Q: What chemical problem does this site on the bacterial very short patch repair endonuclease pose?

A: It mixes aromatic side chains, which favor burial, with charged groups and loop backbone, which need polar partners or water. A helical minibinder has to accommodate both. All structures and outcomes here come from computation, and none has been checked by experiment.

Q: These are the sequences, and every change is in the binder.

Target: MDRLTTEQRSWNMSRIRGKDTSPERAVRSMLHRLGYRFRLHSRSLPGRPDLVLPKYGTVVLVHGCFWHRHARCPLAYTPKTREQFWSEKFDANVARDRRVARTLRSLGWRVLVVWECEVRDTELLSRRLDRSLRQGTTGPIRKH

Starting binder and first parent: MSLYDKFREGKLTPEDLEKLLEKQIEAARKVADEEEVEEVGEFYEKVAKEVRESKKEPEDPNVLAEEFLMVVAQILTDKQFMDFMYKLYDATQ

The two are predicted to dock like this:
């Protein structure tokens, strides 16, 4: 079992509620119920991912659909006003996401992206996470 | 059609705007409560009032709703904003 600091463990327990009200907490709760060990915060990894599973060589990134521009998603509508403000925010976010993922993969990490909208189907997402993490120990990770 | 769908499609009526602003404030308060940031809820109520009283297209509900969204986007961190949008979607179904 990976060791959480006492502070990290205490923070997790105080934030985990029966009805998970944020996408990030919902994903943490799913992984916890599935029995996976993870670290909540990495100070040394690009993008400072919330969820790092070293045993599985995997980073989980939880993306808000609006901010990170989830394709063909109703939650990622494009505002009609203040077009330059929004386009600059969106372009910067997308460019950063691409750079972070590329860097993490070049360091040997597998990157799993969970979109905010996927969090609402708890059973489906839990099964997908479980399947993906189990496969990370049986297939070639370096293949593109 | 949900209130959220009307918002994203630019089809809010003035009556819809009042309901949507109420839900936007509610979502922002919930994010503030979870982050233990006091008095942010009163701030968002003041913002909503100023948005309603704006002279820039003062009777276009869709413009007013997006102005509130932009203010929230400038105040919250990216993760807080994701939580806000998540809660807003739930509140408008």
């Amino acid at each position: 079992m990976d060791r959480l600091t006492t502070e990290q463990r205490s923070w997790n327990m105080s934030r985990i509620r029966g009805k998970d009200t944020s996408p990030e907490r919902a994903v943490r709760s799913m992984l916890h119920r599935l029995g996976y060990r993870f670290r909540l915060h990495s100070r040394s990894l690009p993008g400072r991912p919330d969820l790092v599973l070293p045993k599985y060589g995997t980073v989980v990134l939880v993306h808000g659909c609006f901010w990170h521009r989830h394709a063909r998603c109703p939650l990622a509508y494009t505002p009609k006003t203040r077009e330059q403000f929004w386009s600059e925010k969106f372009d910067a976010n997308v460019a950063r996401d691409r750079r972070v993922a590329r860097t993490l993969r070049s360091l040997g990490w597998r990157v799993l992206v969970v979109w905010e909208c996927e969090v609402r189907d708890t059973e489906l997402l839990s099964r997908r996470l479980d399947r993906s993490l189990r496969q990370g120990t049986t297939g070639p990770i370096r293949k593109h | 059609m949900s209130l959220y769908d009307k918002f994203r499609e630019g089809k809010l009526t003035p009556e819809d705007l009042e309901k949507l602003l109420e839900k936007q404030i509610e979502a922002a308060r919930k994010v503030a409560d979870e982050e233990e940031v006091e008095e942010v809820g009163e701030f968002y109520e003041k913002v909503a009032k100023e948005v309603r009283e704006s002279k820039k297209e003062p009777e276009d509900p869709n413009v007013l709703a997006e102005e509130f969204l932009m203010v929230v986007a400038q105040i919250l961190t990216d993760k807080q904003f994701m939580d806000f949008m998540y809660k807003l979607y739930d509140a408008t179904q």

What comes of arginine 8 to isoleucine, glutamate 9 to proline and glutamate 66 to aspartate?

A: The predicted loss is large. In the parent, Arg8 in helix 1 rests against the target's Pro74 and Tyr77, while Glu66 in helix 4 hydrogen-bonds to the target's Lys80 and Thr81. The new design has no reliable placement. Proline may disturb helix 1, but no change is isolated.

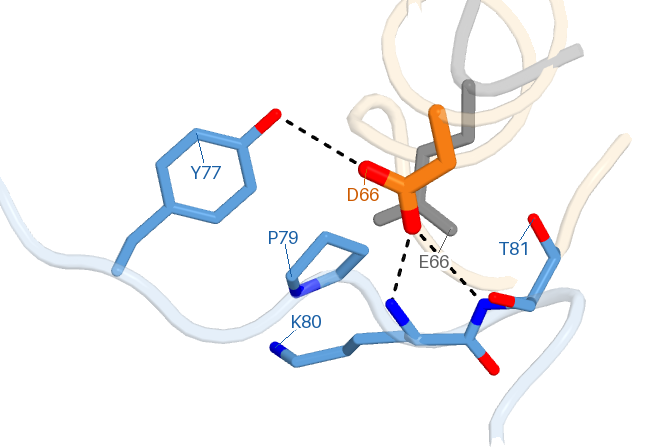
Glutamate 66 to aspartate near the target's Lys80 and Thr81, with the old side chain gray, the new one orange and target residues blue. The close-ups each come from a single predicted structure, whose polar contacts are dashed; the text follows the consensus of the predictions, so the two can differ.

Q: And glutamate 67 to tryptophan, glutamine 74 to leucine and aspartate 90 to tyrosine?

A: This design underperforms badly in silico. Glu67 in helix 4 and Asp90 in helix 5 form salt bridges with the target's Arg82 and Arg120, and Gln74 lies against its Phe85. Removing both acids may explain the loss, though the new pose is too uncertain to tell.

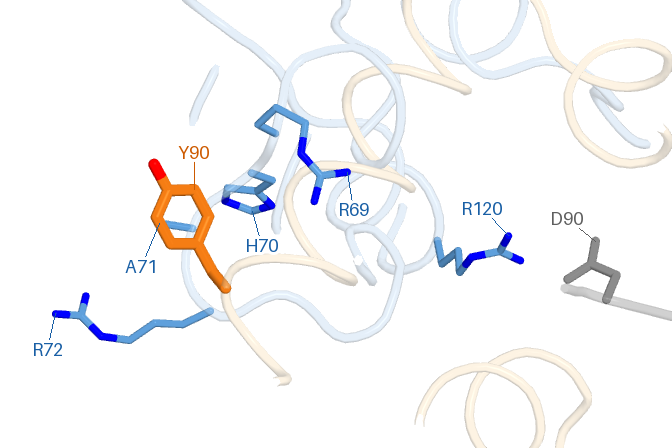
Aspartate 90 to tyrosine, overlaid on the parent's pose, with the target's His70 and Arg120.

Q: Phenylalanine 7 to leucine?

A: It outperforms the parent in silico and replaces it. Both side chains pack from helix 1 against the target's Tyr77. The binder shifts, bringing its Tyr4 against that ring and its Leu69 away, and loosening contacts with the target's Trp86 and Glu116. The smaller leucine perhaps lets the helix settle more comfortably.

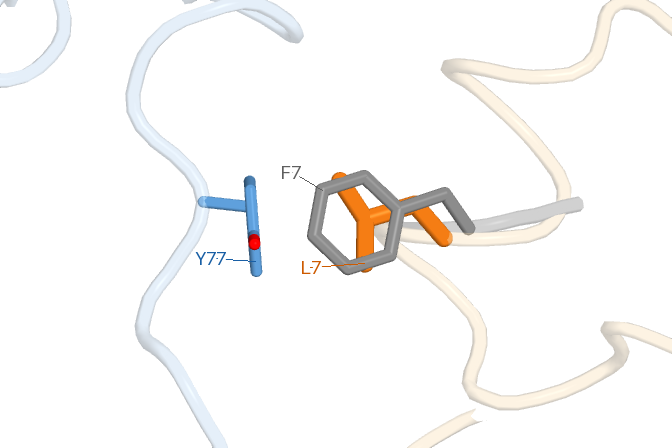
Phenylalanine 7 to leucine beside the target's Tyr77.

Q: What about glutamate 9 to lysine?

A: The prediction is essentially unchanged, so the parent stays. The pose shifts, but either side chain only grazes the target's Lys80 from helix 1, probably too lightly for charge to matter much.

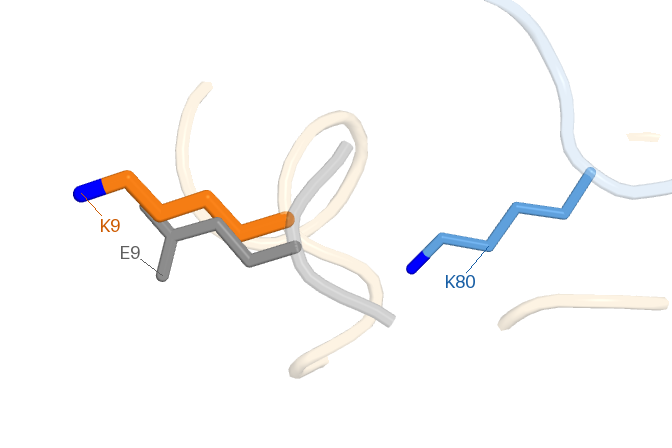
Glutamate 9 to lysine near the target's Lys80.

Q: Methionine 85 to arginine?

A: It ties in silico and is not kept. From helix 5, both residues lean on the target's Phe66, despite a shift in pose. Arginine's hydrocarbon stem can plausibly stand in for methionine.

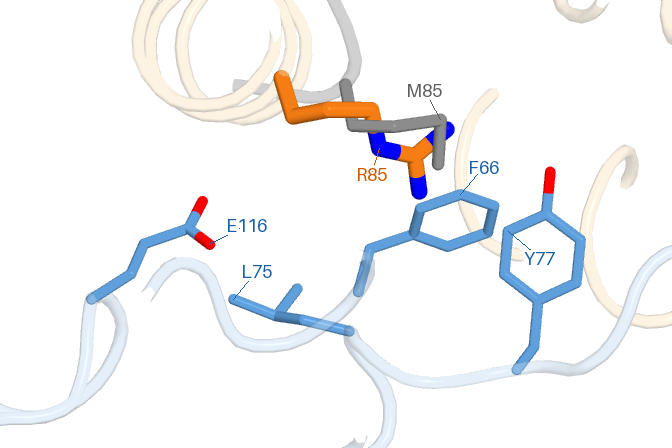
Methionine 85 to arginine with the target's Phe66, Leu75, Tyr77 and Glu116.

Q: How does glutamate 22 to proline fare?

A: There is no clear predicted gain or loss. The binder moves, but this helix 2 position has no lasting contact with the target before or after. The parent stands.

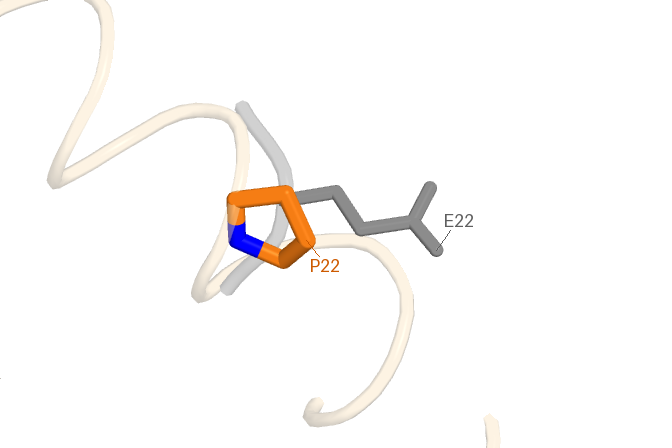
Glutamate 22 to proline, with no target residue near enough to draw.

Q: Tyrosine 86 to lysine?

A: That brings a large predicted loss. Tyr86 in helix 5 spreads across the target's Ser22, Pro23, Glu116, Val119 and Arg120, and its backbone hydrogen-bonds to Arg120. Lysine keeps only the Pro23 contact and puts a positive charge near Arg120. The binder's Lys79 also loses its salt bridge to the target's Glu24. The broad ring seems to supply packing that a slender chain cannot.

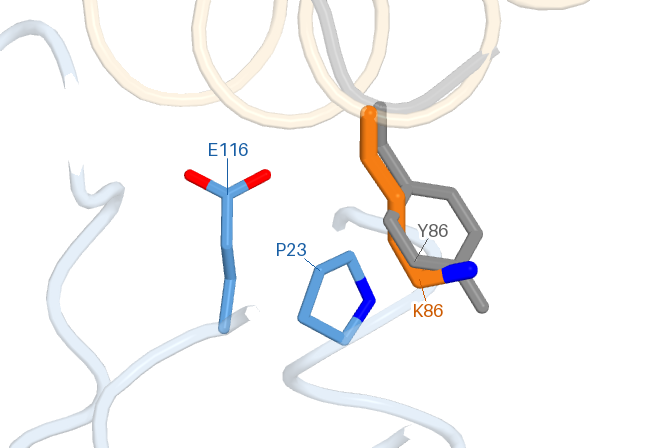
Tyrosine 86 to lysine near the target's Pro23 and Glu116, with the old binder overlaid on the new pose.

Q: And tyrosine 4 to phenylalanine?

A: It performs on a par with the parent in silico and is set aside. This helix 1 ring still packs against the target's Leu75 and Tyr77, while the hydrogen bond to the Leu75 backbone disappears. The hydroxyl appears dispensable.

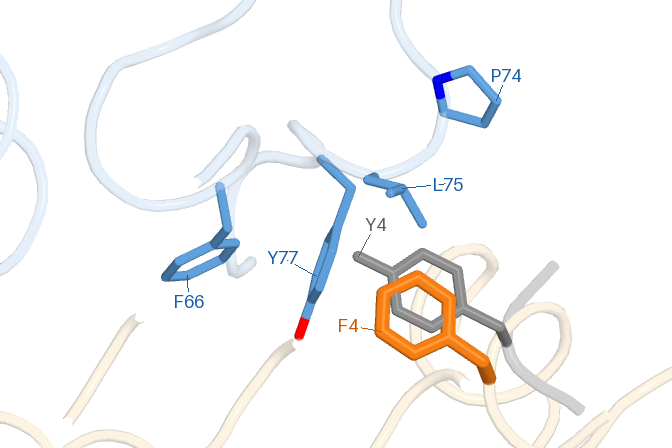
Tyrosine 4 to phenylalanine beside the target's Leu75 and Tyr77.

Q: What happens with glutamate 66 to aspartate, glutamate 67 to tyrosine and tyrosine 86 to serine?

A: The design underperforms by a wide margin in silico. Asp66 preserves the hydrogen bonds to the target's Lys80 and Thr81. Tyr67 gives up the salt bridge to the target's Arg82 for glancing contacts, and Ser86 hydrogen-bonds to the target's Arg120 but lacks the ring's packing. Either sacrifice could contribute.

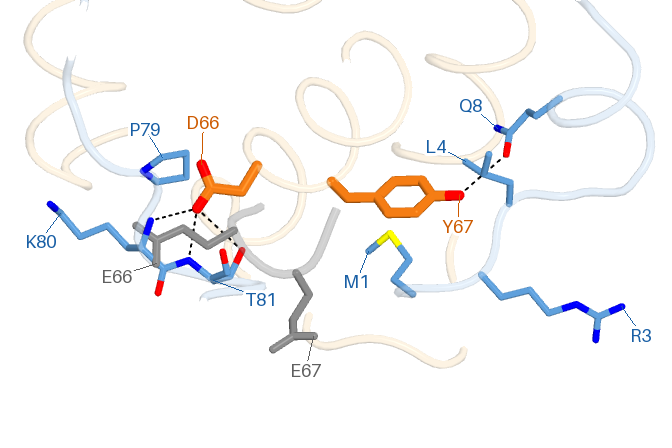
Glutamate 66 to aspartate and glutamate 67 to tyrosine, with the target's Met1, Arg3, Leu4, Lys80 and Thr81.

Q: Valine 63 to alanine?

A: The predicted outcome holds level, and the parent remains. Valine in helix 4 packs against the target's Thr81, which alanine only brushes in a shifted pose. That contact probably contributes little.

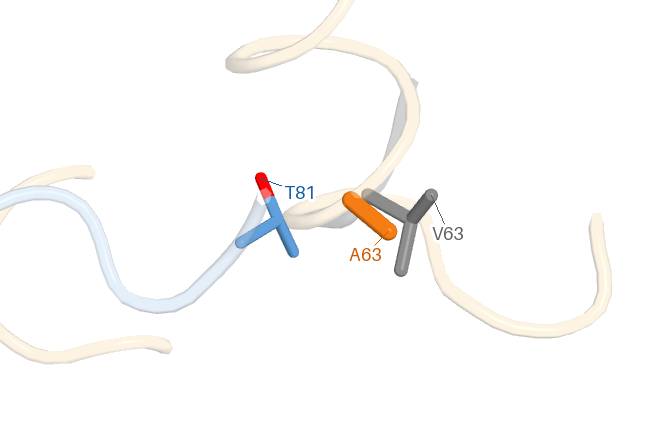
Valine 63 to alanine beside the target's Thr81.

Q: Glutamate 34 to leucine, methionine 82 to arginine and aspartate 90 to serine?

A: Together they give a predicted loss. Glu34 in helix 3 and Asp90 lose their salt bridges to the target's Arg25 and Arg120. Met82 in helix 5 nestles against the target's Pro23, Val62, His63 and Gly64, whereas arginine finds no stable partner. The binder adopts a different pose, and the cost cannot be assigned to one change.

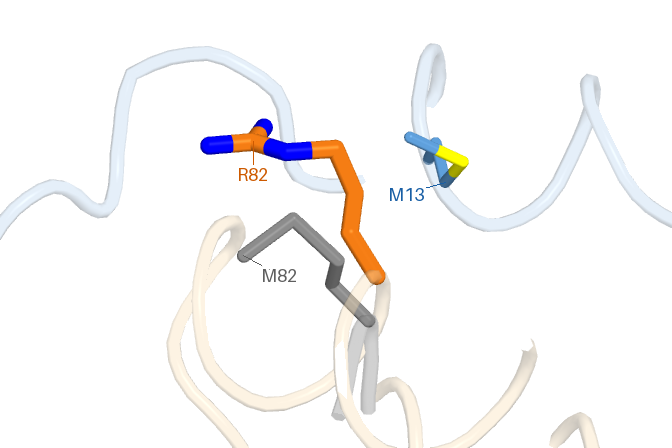
Methionine 82 to arginine near the target's Met13, with the old binder overlaid on the new pose.

Q: What about glutamate 36 to glutamine, threonine 77 to serine and tyrosine 86 to glutamate?

A: In silico it underperforms severely. Position 36 in helix 3 loses only a faint contact with the target's Arg15, and position 77, in a loop, has no lasting contact either way. Glu86 hardly reaches the target's Pro23 and Glu116, and the shifted binder loses contacts with the target's Trp67 and Asp50. The missing ring is the likeliest cause, as lysine, serine and glutamate at 86 all accompany large losses.

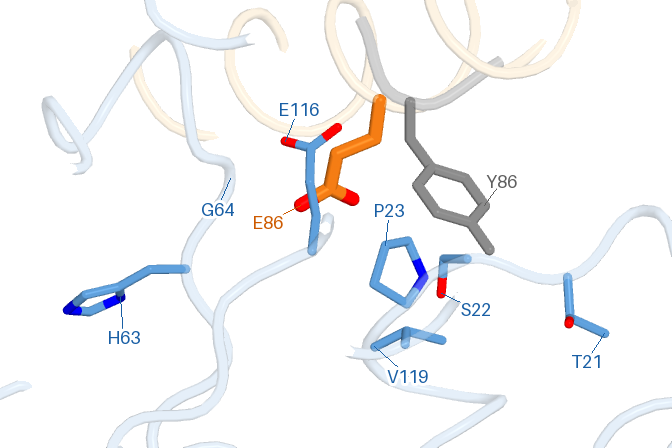
Tyrosine 86 to glutamate with the target's Pro23, Glu116 and Val119.

Q: And glutamate 66 to aspartate alone?

A: It matches the parent in silico and is not adopted. The shorter acid, in a shifted pose, still hydrogen-bonds to the backbone of the target's Lys80 and Thr81, though no longer to the Thr81 side chain. This suggests that the earlier losses involving Asp66 owe more to the accompanying changes.

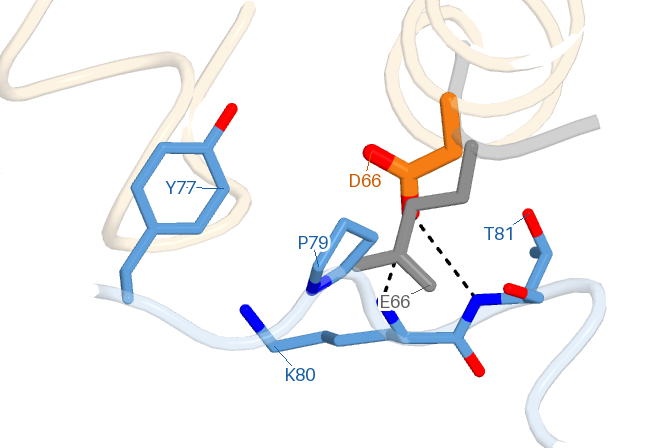
Glutamate 66 to aspartate beside the target's Pro79, Lys80 and Thr81.

Q: Methionine 70 to threonine?

A: The prediction barely moves. Threonine in helix 4 retains methionine's packing against the target's Arg82 and Phe85 and adds a hydrogen bond to its Trp86. That bond may merely replace one to water. Methionine stays.

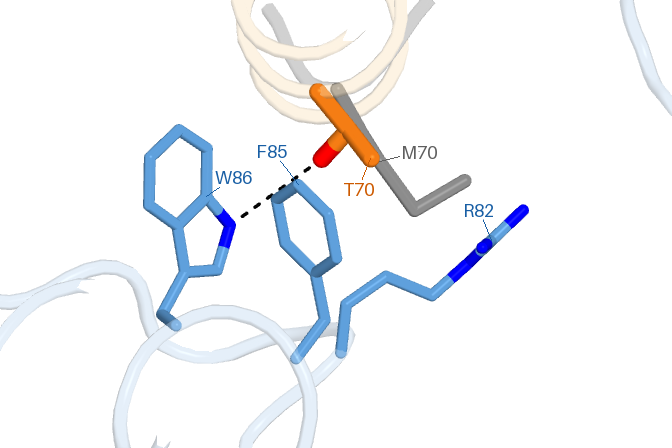
Methionine 70 to threonine with the target's Arg82, Phe85 and Trp86, the old binder overlaid on the new pose.

Q: Leucine 69 to isoleucine?

A: This is a draw in silico, leaving the parent in place. Both isomers pack from helix 4 against the target's Trp86, which the binder's Met70 now also reaches. Either hydrophobic shape seems to suit.

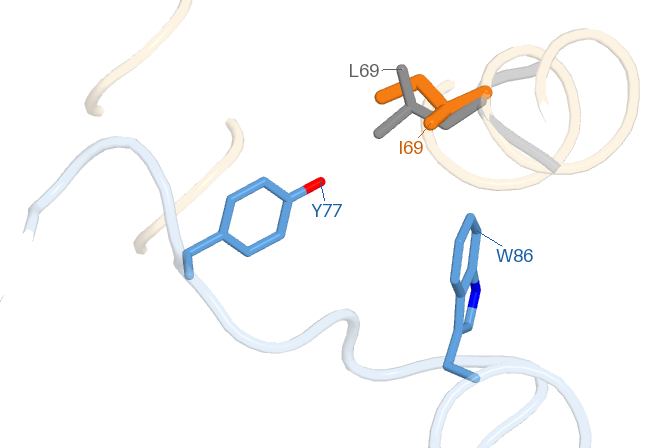
Leucine 69 to isoleucine near the target's Tyr77 and Trp86, with the old binder overlaid on the new pose.

Q: Glutamate 9 to lysine, glutamate 42 to arginine and valine 72 to alanine?

A: The result is a predicted gain, and this design becomes the parent. Lys9 still only grazes the target's Lys80, and neither position 42 in helix 3 nor 72 in helix 4 holds a contact with the target. As the pose shifts, the binder's Lys87 gains a hydrogen bond to the backbone of the target's Thr21, while some packing against the target's Ser22 and Pro23 is lost. Lys9 alone is neutral, and the contacts do not clearly explain the gain.

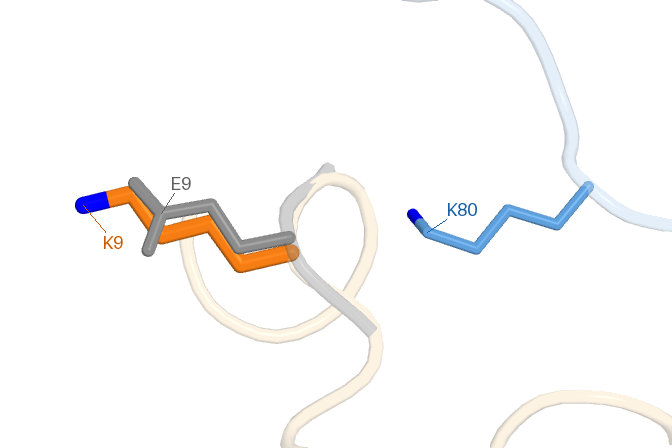
Glutamate 9 to lysine near the target's Lys80.

Q: And arginine 8 to glutamine, methionine 82 to glycine and lysine 87 to asparagine?

A: It underperforms the parent in silico. Gln8 keeps contact with the target's Tyr77 and Lys80 but loses Pro74. Gly82 has no side chain to pack against the target's His63 and Gly64, and may destabilize helix 5. Asn87, in the same helix, drops the bond to the target's Thr21. Any of these could matter.

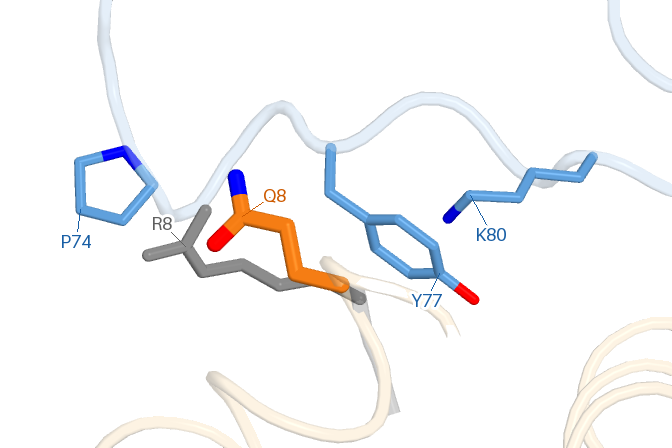
Arginine 8 to glutamine with the target's Pro74, Tyr77 and Lys80.

Q: Which design is best overall?

A: The one carrying Leu7, Lys9, Arg42 and Ala72, which far outperforms the start in silico and has a confidently predicted interface.

Its sequence: MSLYDKLRKGKLTPEDLEKLLEKQIEAARKVADEEEVEEVGRFYEKVAKEVRESKKEPEDPNVLAEEFLMVAAQILTDKQFMDFMYKLYDATQ

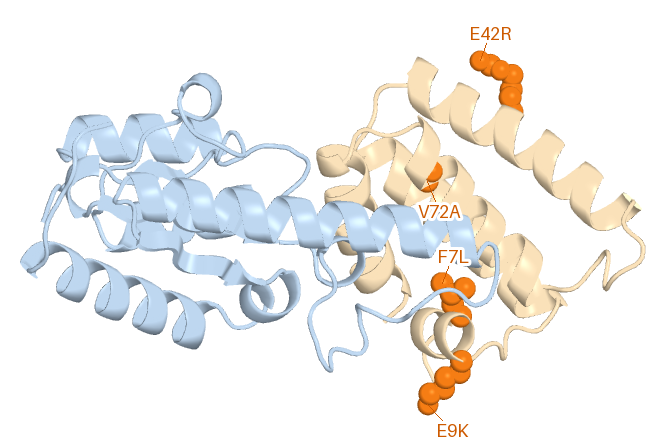
The final complex, with the target pale blue, the binder pale orange and side chains that differ from the start as orange spheres.

Q: What does this target want from a binder?

A: Most clearly, the predictions favor a broad ring at binder position 86, where tyrosine covers the target's Pro23, Glu116 and Arg120. Against the target's Tyr77, they prefer leucine to phenylalanine at 7 and accept either ring tried at 4. Either acid at 66 serves the target's Lys80 and Thr81 backbone. The binder's Leu69, Ala73 and Phe81 cover the target's aromatic patch, and positions 63, 69, 70 and 85 tolerate the substitutions tried.

Less certainly, since the evidence comes from combined changes, they favor keeping Arg8, Met82 and the acids at 67 and 90 that face the target's Arg82 and Arg120. Above all, they argue against trading the ring at 86 for a small or charged side chain.